Q: The target is UDP-N-acetylmuramate--alanine ligase from Pseudomonadota, possibly a single domain of it: IEEEIREYLALFHGDTQPGILRRLRETALDWMGQLTQFNPYLTGAVLNGTAGVHSDIHLQVFCDNPKEVAIHLLNAGIQYDVSETRHFAGRGAVETLSFIVRDGDGNAVGLHVALYDTNDLRGAVRADARGRQARANAASVRALLDVG

The starting minibinder is: SREEAERYLAEARRKAAELSPRNLREALEAFDRFKAGQERKRIDLSDAALARNLLQIIEIWLRWGR

The two are predicted to dock like this:
């Protein structure tokens, strides 16, 4: 039933979810390249494959100097907002930098960069009970794009 | 505009007063590096944009300075 609704919406919009997902993953990978020095990881709907046309990209960075991330964005001409989001391990809140980027087709996409310290990295790369990773590094994201 | 730049500078001065001398020095050094980076890219910032970025850098140090 849900699949039939998705198929109908894809025909109506002229785009398909797999094409949208690929564009979002490509955009995510590009930004992970720009943020390489901060140990970026992709998470959320763009990673797990449930993203649609209105989905935002969620990145996590692991560094000990959040000032440098913010300065990097300002140097790139980015105007960001700061908010708090939940720590992936439930240990309170983390600050997140949010801004608009353009995908390969010029569409506006929300991008969110959660600021973790390097001490959080060990827990971040642990697989869940089913062996799945909650987040992926750039090499893993590139591998996802190469399969398609 | 000039009026916009003056508003950003006034707010930056008010917020800079909340920084320690060390954090203020660091923020101003970061601003100098920001300006040098824009010049290297041949990007001409308006006075308002320059003042806005100064304010944002001071806010970065207020939020994450030691």

A: All structures and outcomes here are computed, and none has been confirmed by experiment.

Q: What does Arg63→Glu, in the binder's third helix, do?

A: Predicted binding is weaker. In the starting design, which serves as the template, Arg63 lies against the target's Val82 and Glu95, both on strands, and forms a salt bridge with Glu95. The mutant cannot be placed with confidence, but the likely problem is that glutamate gives up this pairing and brings a negative charge toward another.

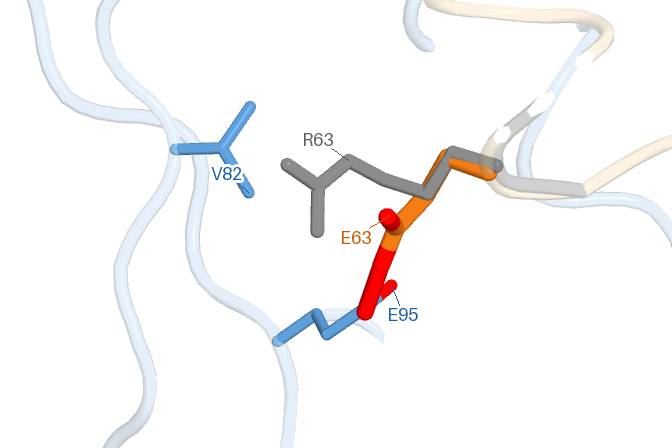
Arg63→Glu beside the target's Val82 and Glu95, with the old side chain in gray, the new one in orange and target residues in blue. The close-ups each come from a single predicted structure, whose polar contacts are dashed; the description keeps to bonds found in a majority of the models.

Q: And Ile57→Val, in the same helix?

A: It comes out behind in the prediction. Ile57 rests on the target's Ile71, a hydrophobic contact between helices. Valine is one carbon shorter and may not fill that space, though the mutant's position is too uncertain to tell.

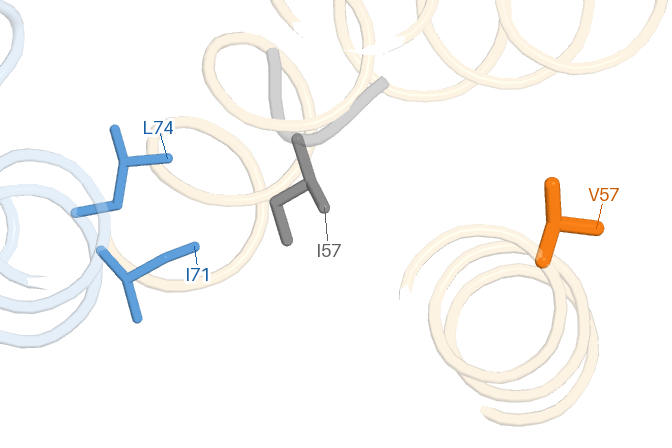
Ile57→Val overlaid on the template's pose, with the target's Ile71 and Leu74.

Q: How does Gln38→Glu, in the binder's second helix, fare?

A: The calculation disfavors it. Gln38 hydrogen-bonds to the backbone of the target's Asn75. Glutamate has nearly the same shape but lacks the amide NH2, so it could not donate a bond to a backbone carbonyl. That is an inference, since no reliable arrangement emerges for the mutant.

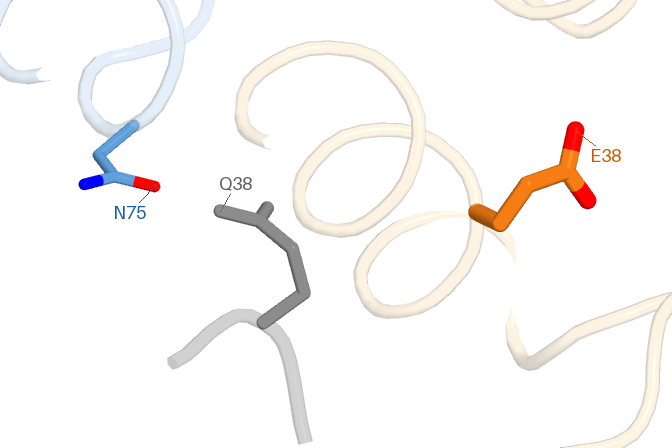
Gln38→Glu superposed on the template, next to the target's Asn75.

Q: What about Ile60→Lys in the third helix, together with Gly65→Pro in the loop after it?

A: This mutant is predicted to bind far worse. Ile60 nestles against the target's Lys67, Ala70 and Ile71, while Gly65 only grazes Lys67. Lysine would put a charge on a largely nonpolar patch, close to another lysine, and proline could strain the end of the helix. With both changed and no dependable structure, the blame cannot be divided.

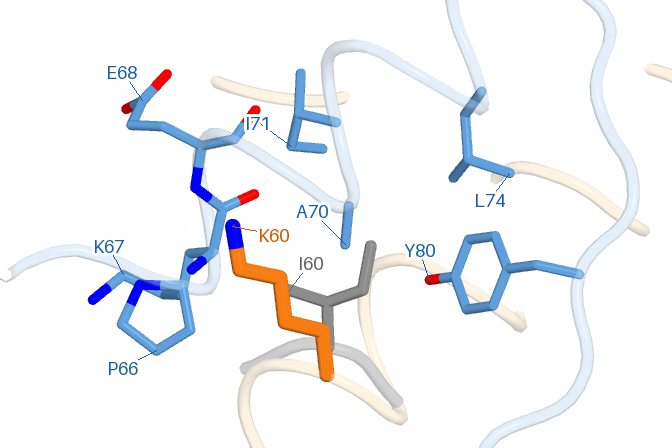
Ile60→Lys overlaid on the template's pose, among target residues including Lys67, Ala70 and Ile71.

Q: What happens with Trp64→Tyr, at the end of the third helix?

A: The modelled interaction gets weaker. Trp64 sits among the target's Pro66, Lys67, Glu95, Leu97 and Leu115, and hydrogen-bonds to Glu95. The mutant's fit is unresolved. Tyrosine is aromatic and can donate a hydrogen bond, but its smaller ring probably covers less of this site, and its donor points elsewhere.

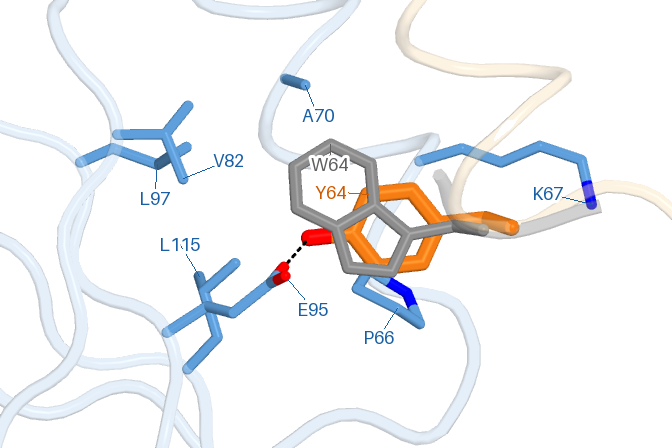
Trp64→Tyr with nearby target residues, including Pro66, Lys67, Glu95, Leu97 and Leu115.

Q: And Trp64→Phe?

A: Phenylalanine is also disfavored by the calculation, and the complex is again uncertain. It has no side-chain donor for the target's Glu95 and less surface than tryptophan. Together with tyrosine, this suggests that the site wants the size and geometry of the indole ring.

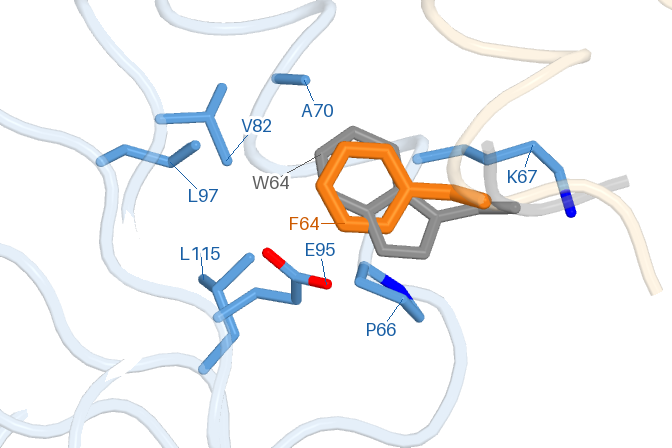
Trp64→Phe amid the target's Pro66, Lys67, Ala70, Val82, Glu95, Leu97 and Leu115.

Q: How about Phe34→His in the second helix, combined with Trp61→Met in the third?

A: The pair comes out behind in the prediction. Phe34 leans on the target's Leu74 and Asn75, and Trp61 on its Lys67 and Ile71. Histidine is more polar than phenylalanine, and methionine trades a broad ring for a flexible chain. Either could loosen the packing, but they change together and the mutant has no trustworthy placement.

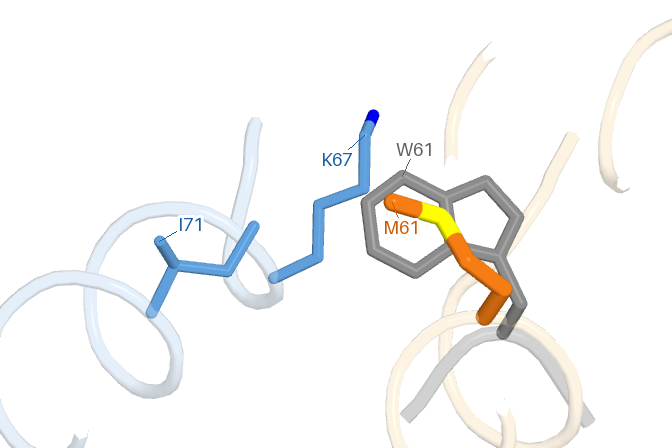
Trp61→Met alongside the target's Lys67 and Ile71.

Q: Back at binder position 63, what does Arg63→Leu do?

A: Predicted binding is much weaker, and no clear binding mode appears. Leucine might suit the target's Val82, but it cannot replace the salt bridge to Glu95. Its penalty is larger than glutamate's, so charge alone is an incomplete explanation; a branched, nonpolar group may simply fit poorly beside that carboxylate.

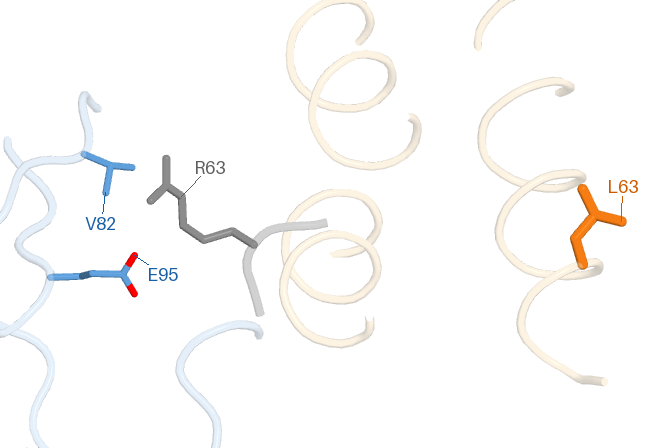
Arg63→Leu superposed on the template, facing the target's Val82 and Glu95.

Q: And Arg63→Lys?

A: That mutant is predicted to bind worse, despite keeping the positive charge. Its orientation on the target is doubtful. Arginine reaches farther, and its flat guanidinium group offers more ways to hydrogen-bond to a carboxylate, which may be what pairing with the target's Glu95 requires.

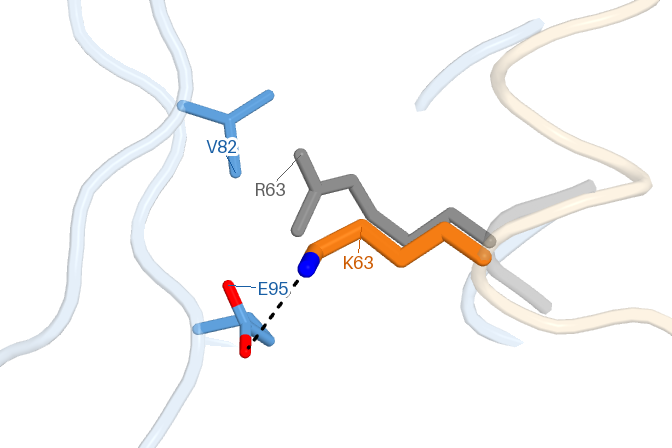
Arg63→Lys near the target's Val82 and Glu95.

Q: What comes of Gln56→Lys with Ile57→Phe, neighbors in the third helix?

A: The modelled interaction gets much stronger, and this mutant becomes the template. Lys56 keeps glutamine's contact with the target's Leu74 and adds a hydrogen bond to the backbone of Tyr80, in a target loop. Phe57 spans Ile71 and Leu74, where isoleucine met only Ile71. Elsewhere, the binder's Arg52 gains a hydrogen bond to the target's Gln79, and Trp64 gains contact with its Ala70. Lysine's reach and the ring's wider coverage are both plausible contributors, but neither mutation can be credited alone.

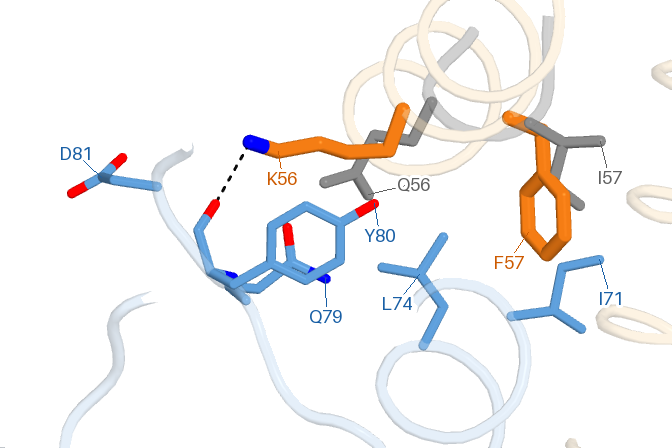
Gln56→Lys and Ile57→Phe with the target's Ile71, Leu74, Gln79, Tyr80 and Asp81.

Q: On that template, what about Arg63→His plus Trp64→Ile?

A: The calculation strongly disfavors them, and cannot settle where the binder sits. Histidine is short and mostly neutral, a poor substitute in the salt bridge to the target's Glu95. Isoleucine cannot hydrogen-bond to Glu95 through its side chain and would cover less of Pro66, Lys67, Ala70 and Leu115. Both losses probably matter, in unknown proportions.

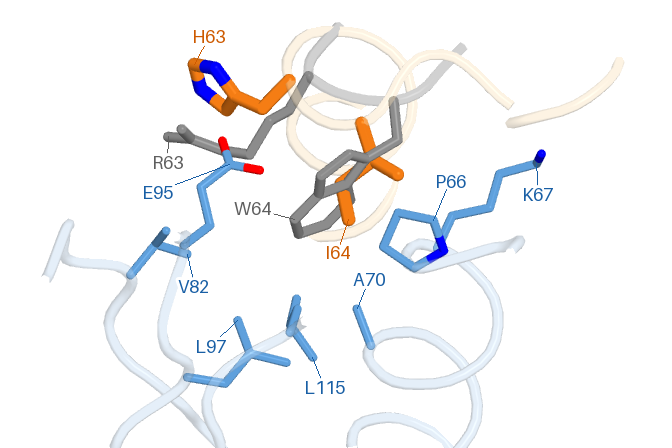
Arg63→His and Trp64→Ile overlaid on the template's pose, near target residues including Pro66, Val82, Glu95 and Leu115.

Q: What does Asp32→Glu do in the second helix?

A: It comes out ahead in the prediction and joins the template. Neither residue makes a lasting contact with the target, so the contacts do not explain the gain. Glutamate generally suits helices better than aspartate and might steady the binder.

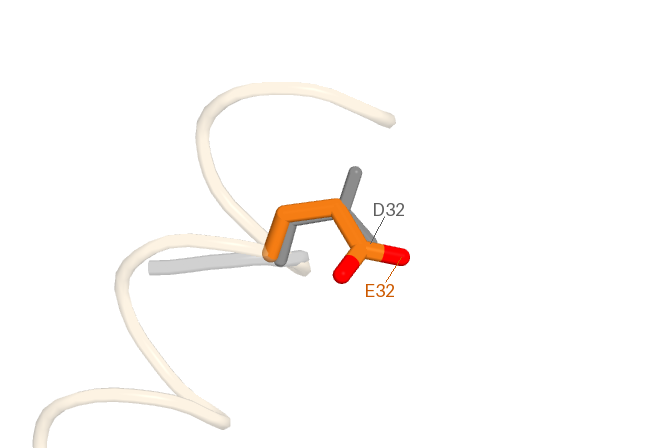
Asp32→Glu, with no target residue near enough to draw.

Q: How does Ile60→Thr fare?

A: Predicted binding is far weaker, with no convincing placement. Threonine branches at the same carbon as isoleucine, but it is smaller and carries a hydroxyl. It would presumably leave a gap and bury a polar group against the target's Ala70, Ile71 and the hydrocarbon stem of Lys67.

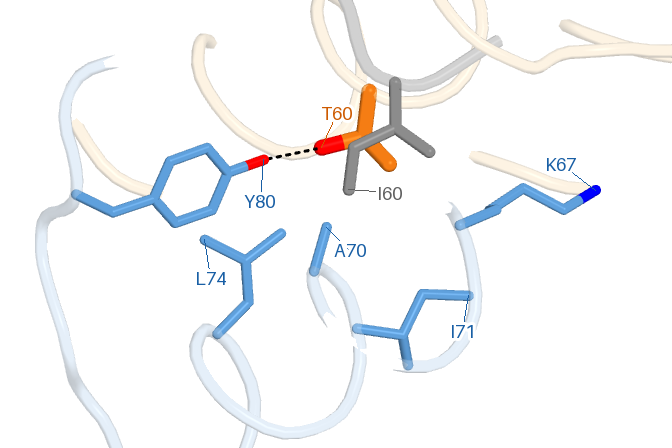
Ile60→Thr facing the target's Lys67, Ala70, Ile71, Leu74 and Tyr80.

Q: And Ile60→Leu?

A: The modelled interaction gets weaker. Leucine still meets the target's Lys67, Ala70 and Ile71, but the binder's Trp64 loses its contact with Ala70. Since leucine matches isoleucine in size and is similarly hydrophobic, shape seems to matter here: different branching may shift how the neighboring tryptophan sits.

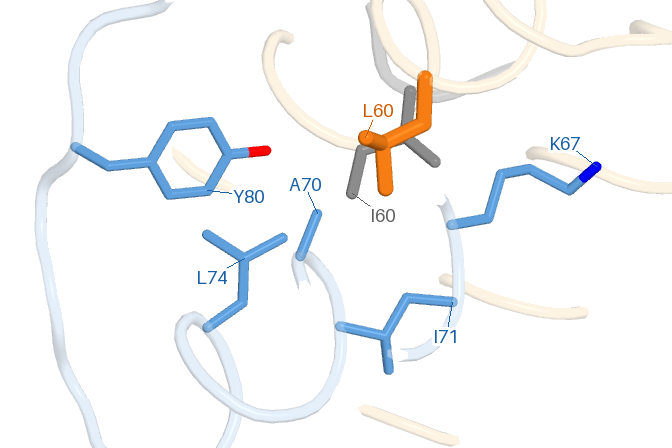
Ile60→Leu beside the target's Lys67, Ala70, Ile71, Leu74 and Tyr80.

Q: What if Lys56→Gln is combined with Ile60→Val?

A: The mutant is predicted to bind worse. Gln56 still touches the target's Leu74 but lacks the hydrogen bond to the Tyr80 backbone. Val60 keeps Lys67 and Ala70 but no longer reaches Ile71. Each shorter side chain gives something up, so this does not isolate the value of Lys56.

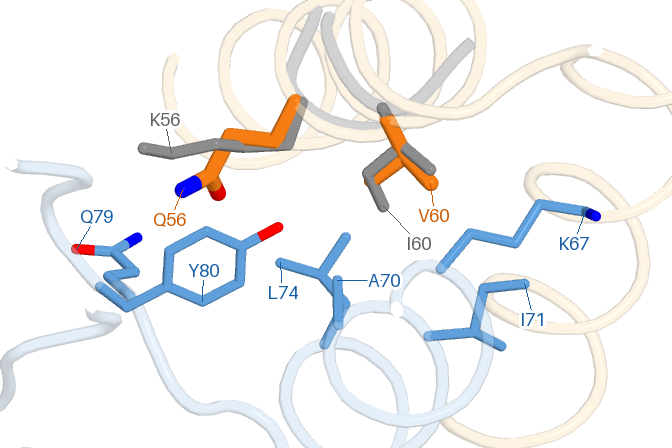
Lys56→Gln and Ile60→Val with target residues including Ala70, Ile71, Leu74 and Tyr80.

Q: What is the effect of Trp64→Lys?

A: It falls far behind in the prediction. In this template, Trp64 fits against the target's Pro66, Lys67, Ala70, Glu95 and Leu115, with a hydrogen bond to Glu95 and another from its backbone to Lys67. Lysine could in principle pair with Glu95, but the mutant finds no well-defined position. A thin, charged chain probably cannot replace the ring's broad nonpolar surface.

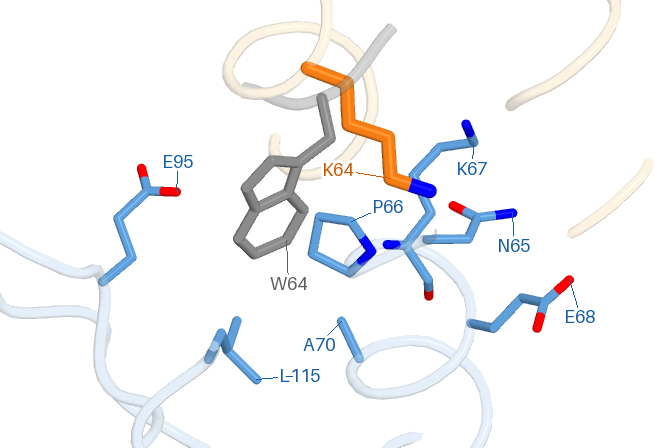
Trp64→Lys superposed on the template, among target residues including Pro66, Lys67, Glu95 and Leu115.

Q: And Glu39→Arg, in the second helix?

A: Predicted binding is stronger, and the mutation is carried into the template. Position 39 has no persistent contact with the target before or after, so the cause is unclear. Reversing the charge could alter long-range electrostatics or interactions within the binder.

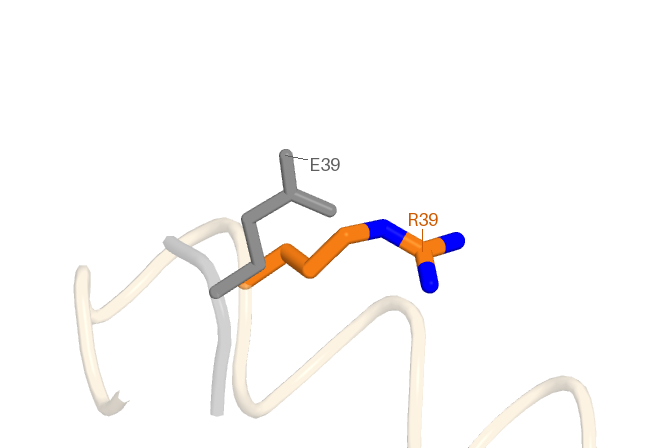
Glu39→Arg, with no target residue close enough to be shown.

Q: What does Phe34→Asp do?

A: The calculation disfavors it heavily. Phe34 lies against the target's Leu74 and Asn75, whereas aspartate hardly reaches them. A short, charged side chain is a poor partner for leucine, so lost hydrophobic packing is the likely cause. Because it changes alone here, this ties an effect to position 34, which the earlier histidine double mutant could not.

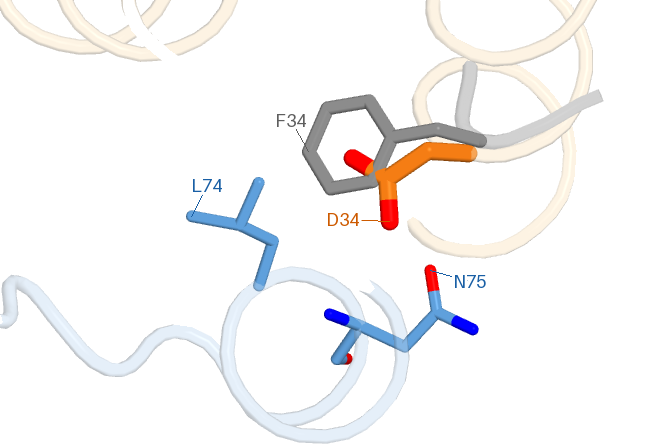
Phe34→Asp opposite the target's Leu74 and Asn75.

Q: Which design is best overall?

A: The one carrying Asp32→Glu, Glu39→Arg, Gln56→Lys and Ile57→Phe. It is predicted to bind far better than the starting design, and its interface is modelled with confidence. Its sequence is: SREEAERYLAEARRKAAELSPRNLREALEAFERFKAGQRRKRIDLSDAALARNLLKFIEIWLRWGR

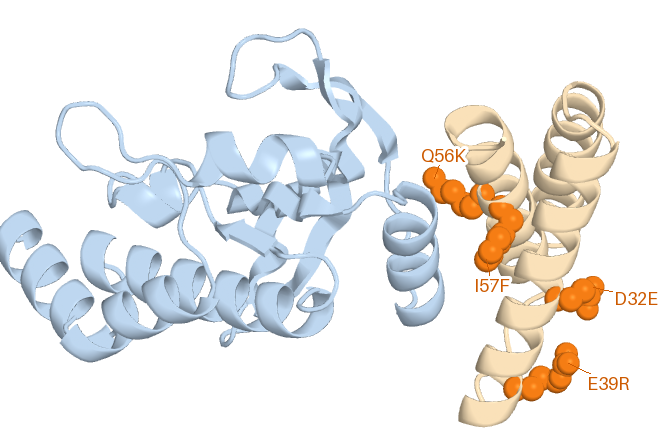
The whole final complex, with the target in pale blue, the binder in pale orange and side chains that differ from the start as orange spheres.

Q: What does this target want from a binder?

A: The predictions favor large, well-fitted hydrophobic side chains along the target's helical stretch from Pro66 to Asn75. On the binder, that means phenylalanine at 34 against Leu74 and Asn75, isoleucine at 60 against Lys67 and Ala70, and tryptophan at 64, which extends to the strand residues Glu95 and Leu115. Phe57 across Ile71 and Leu74, and Trp61 on Lys67 and Ile71, complete this surface, though their support comes mainly from double mutants.

Around that core, the predictions favor long polar side chains that can donate hydrogen bonds. The binder's Arg63 pairs with the target's Glu95, Gln38 and Lys41 reach the backbone of Asn75, and Lys56, favored together with Phe57, reaches the backbone of Tyr80. The binder's Arg52 and Asn53 bond to the target's Gln79, although they and Lys41 are never varied. Away from the interface, Glu32 and Arg39 are favored for reasons the contacts do not show.

The calculation argues against shrinking the hydrophobic side chains, putting polar or charged groups at 34 or 60, and placing an acid at 38 or 63. Even close substitutes, such as leucine at 60, lysine at 63 or a smaller aromatic ring at 64, are predicted to bind worse.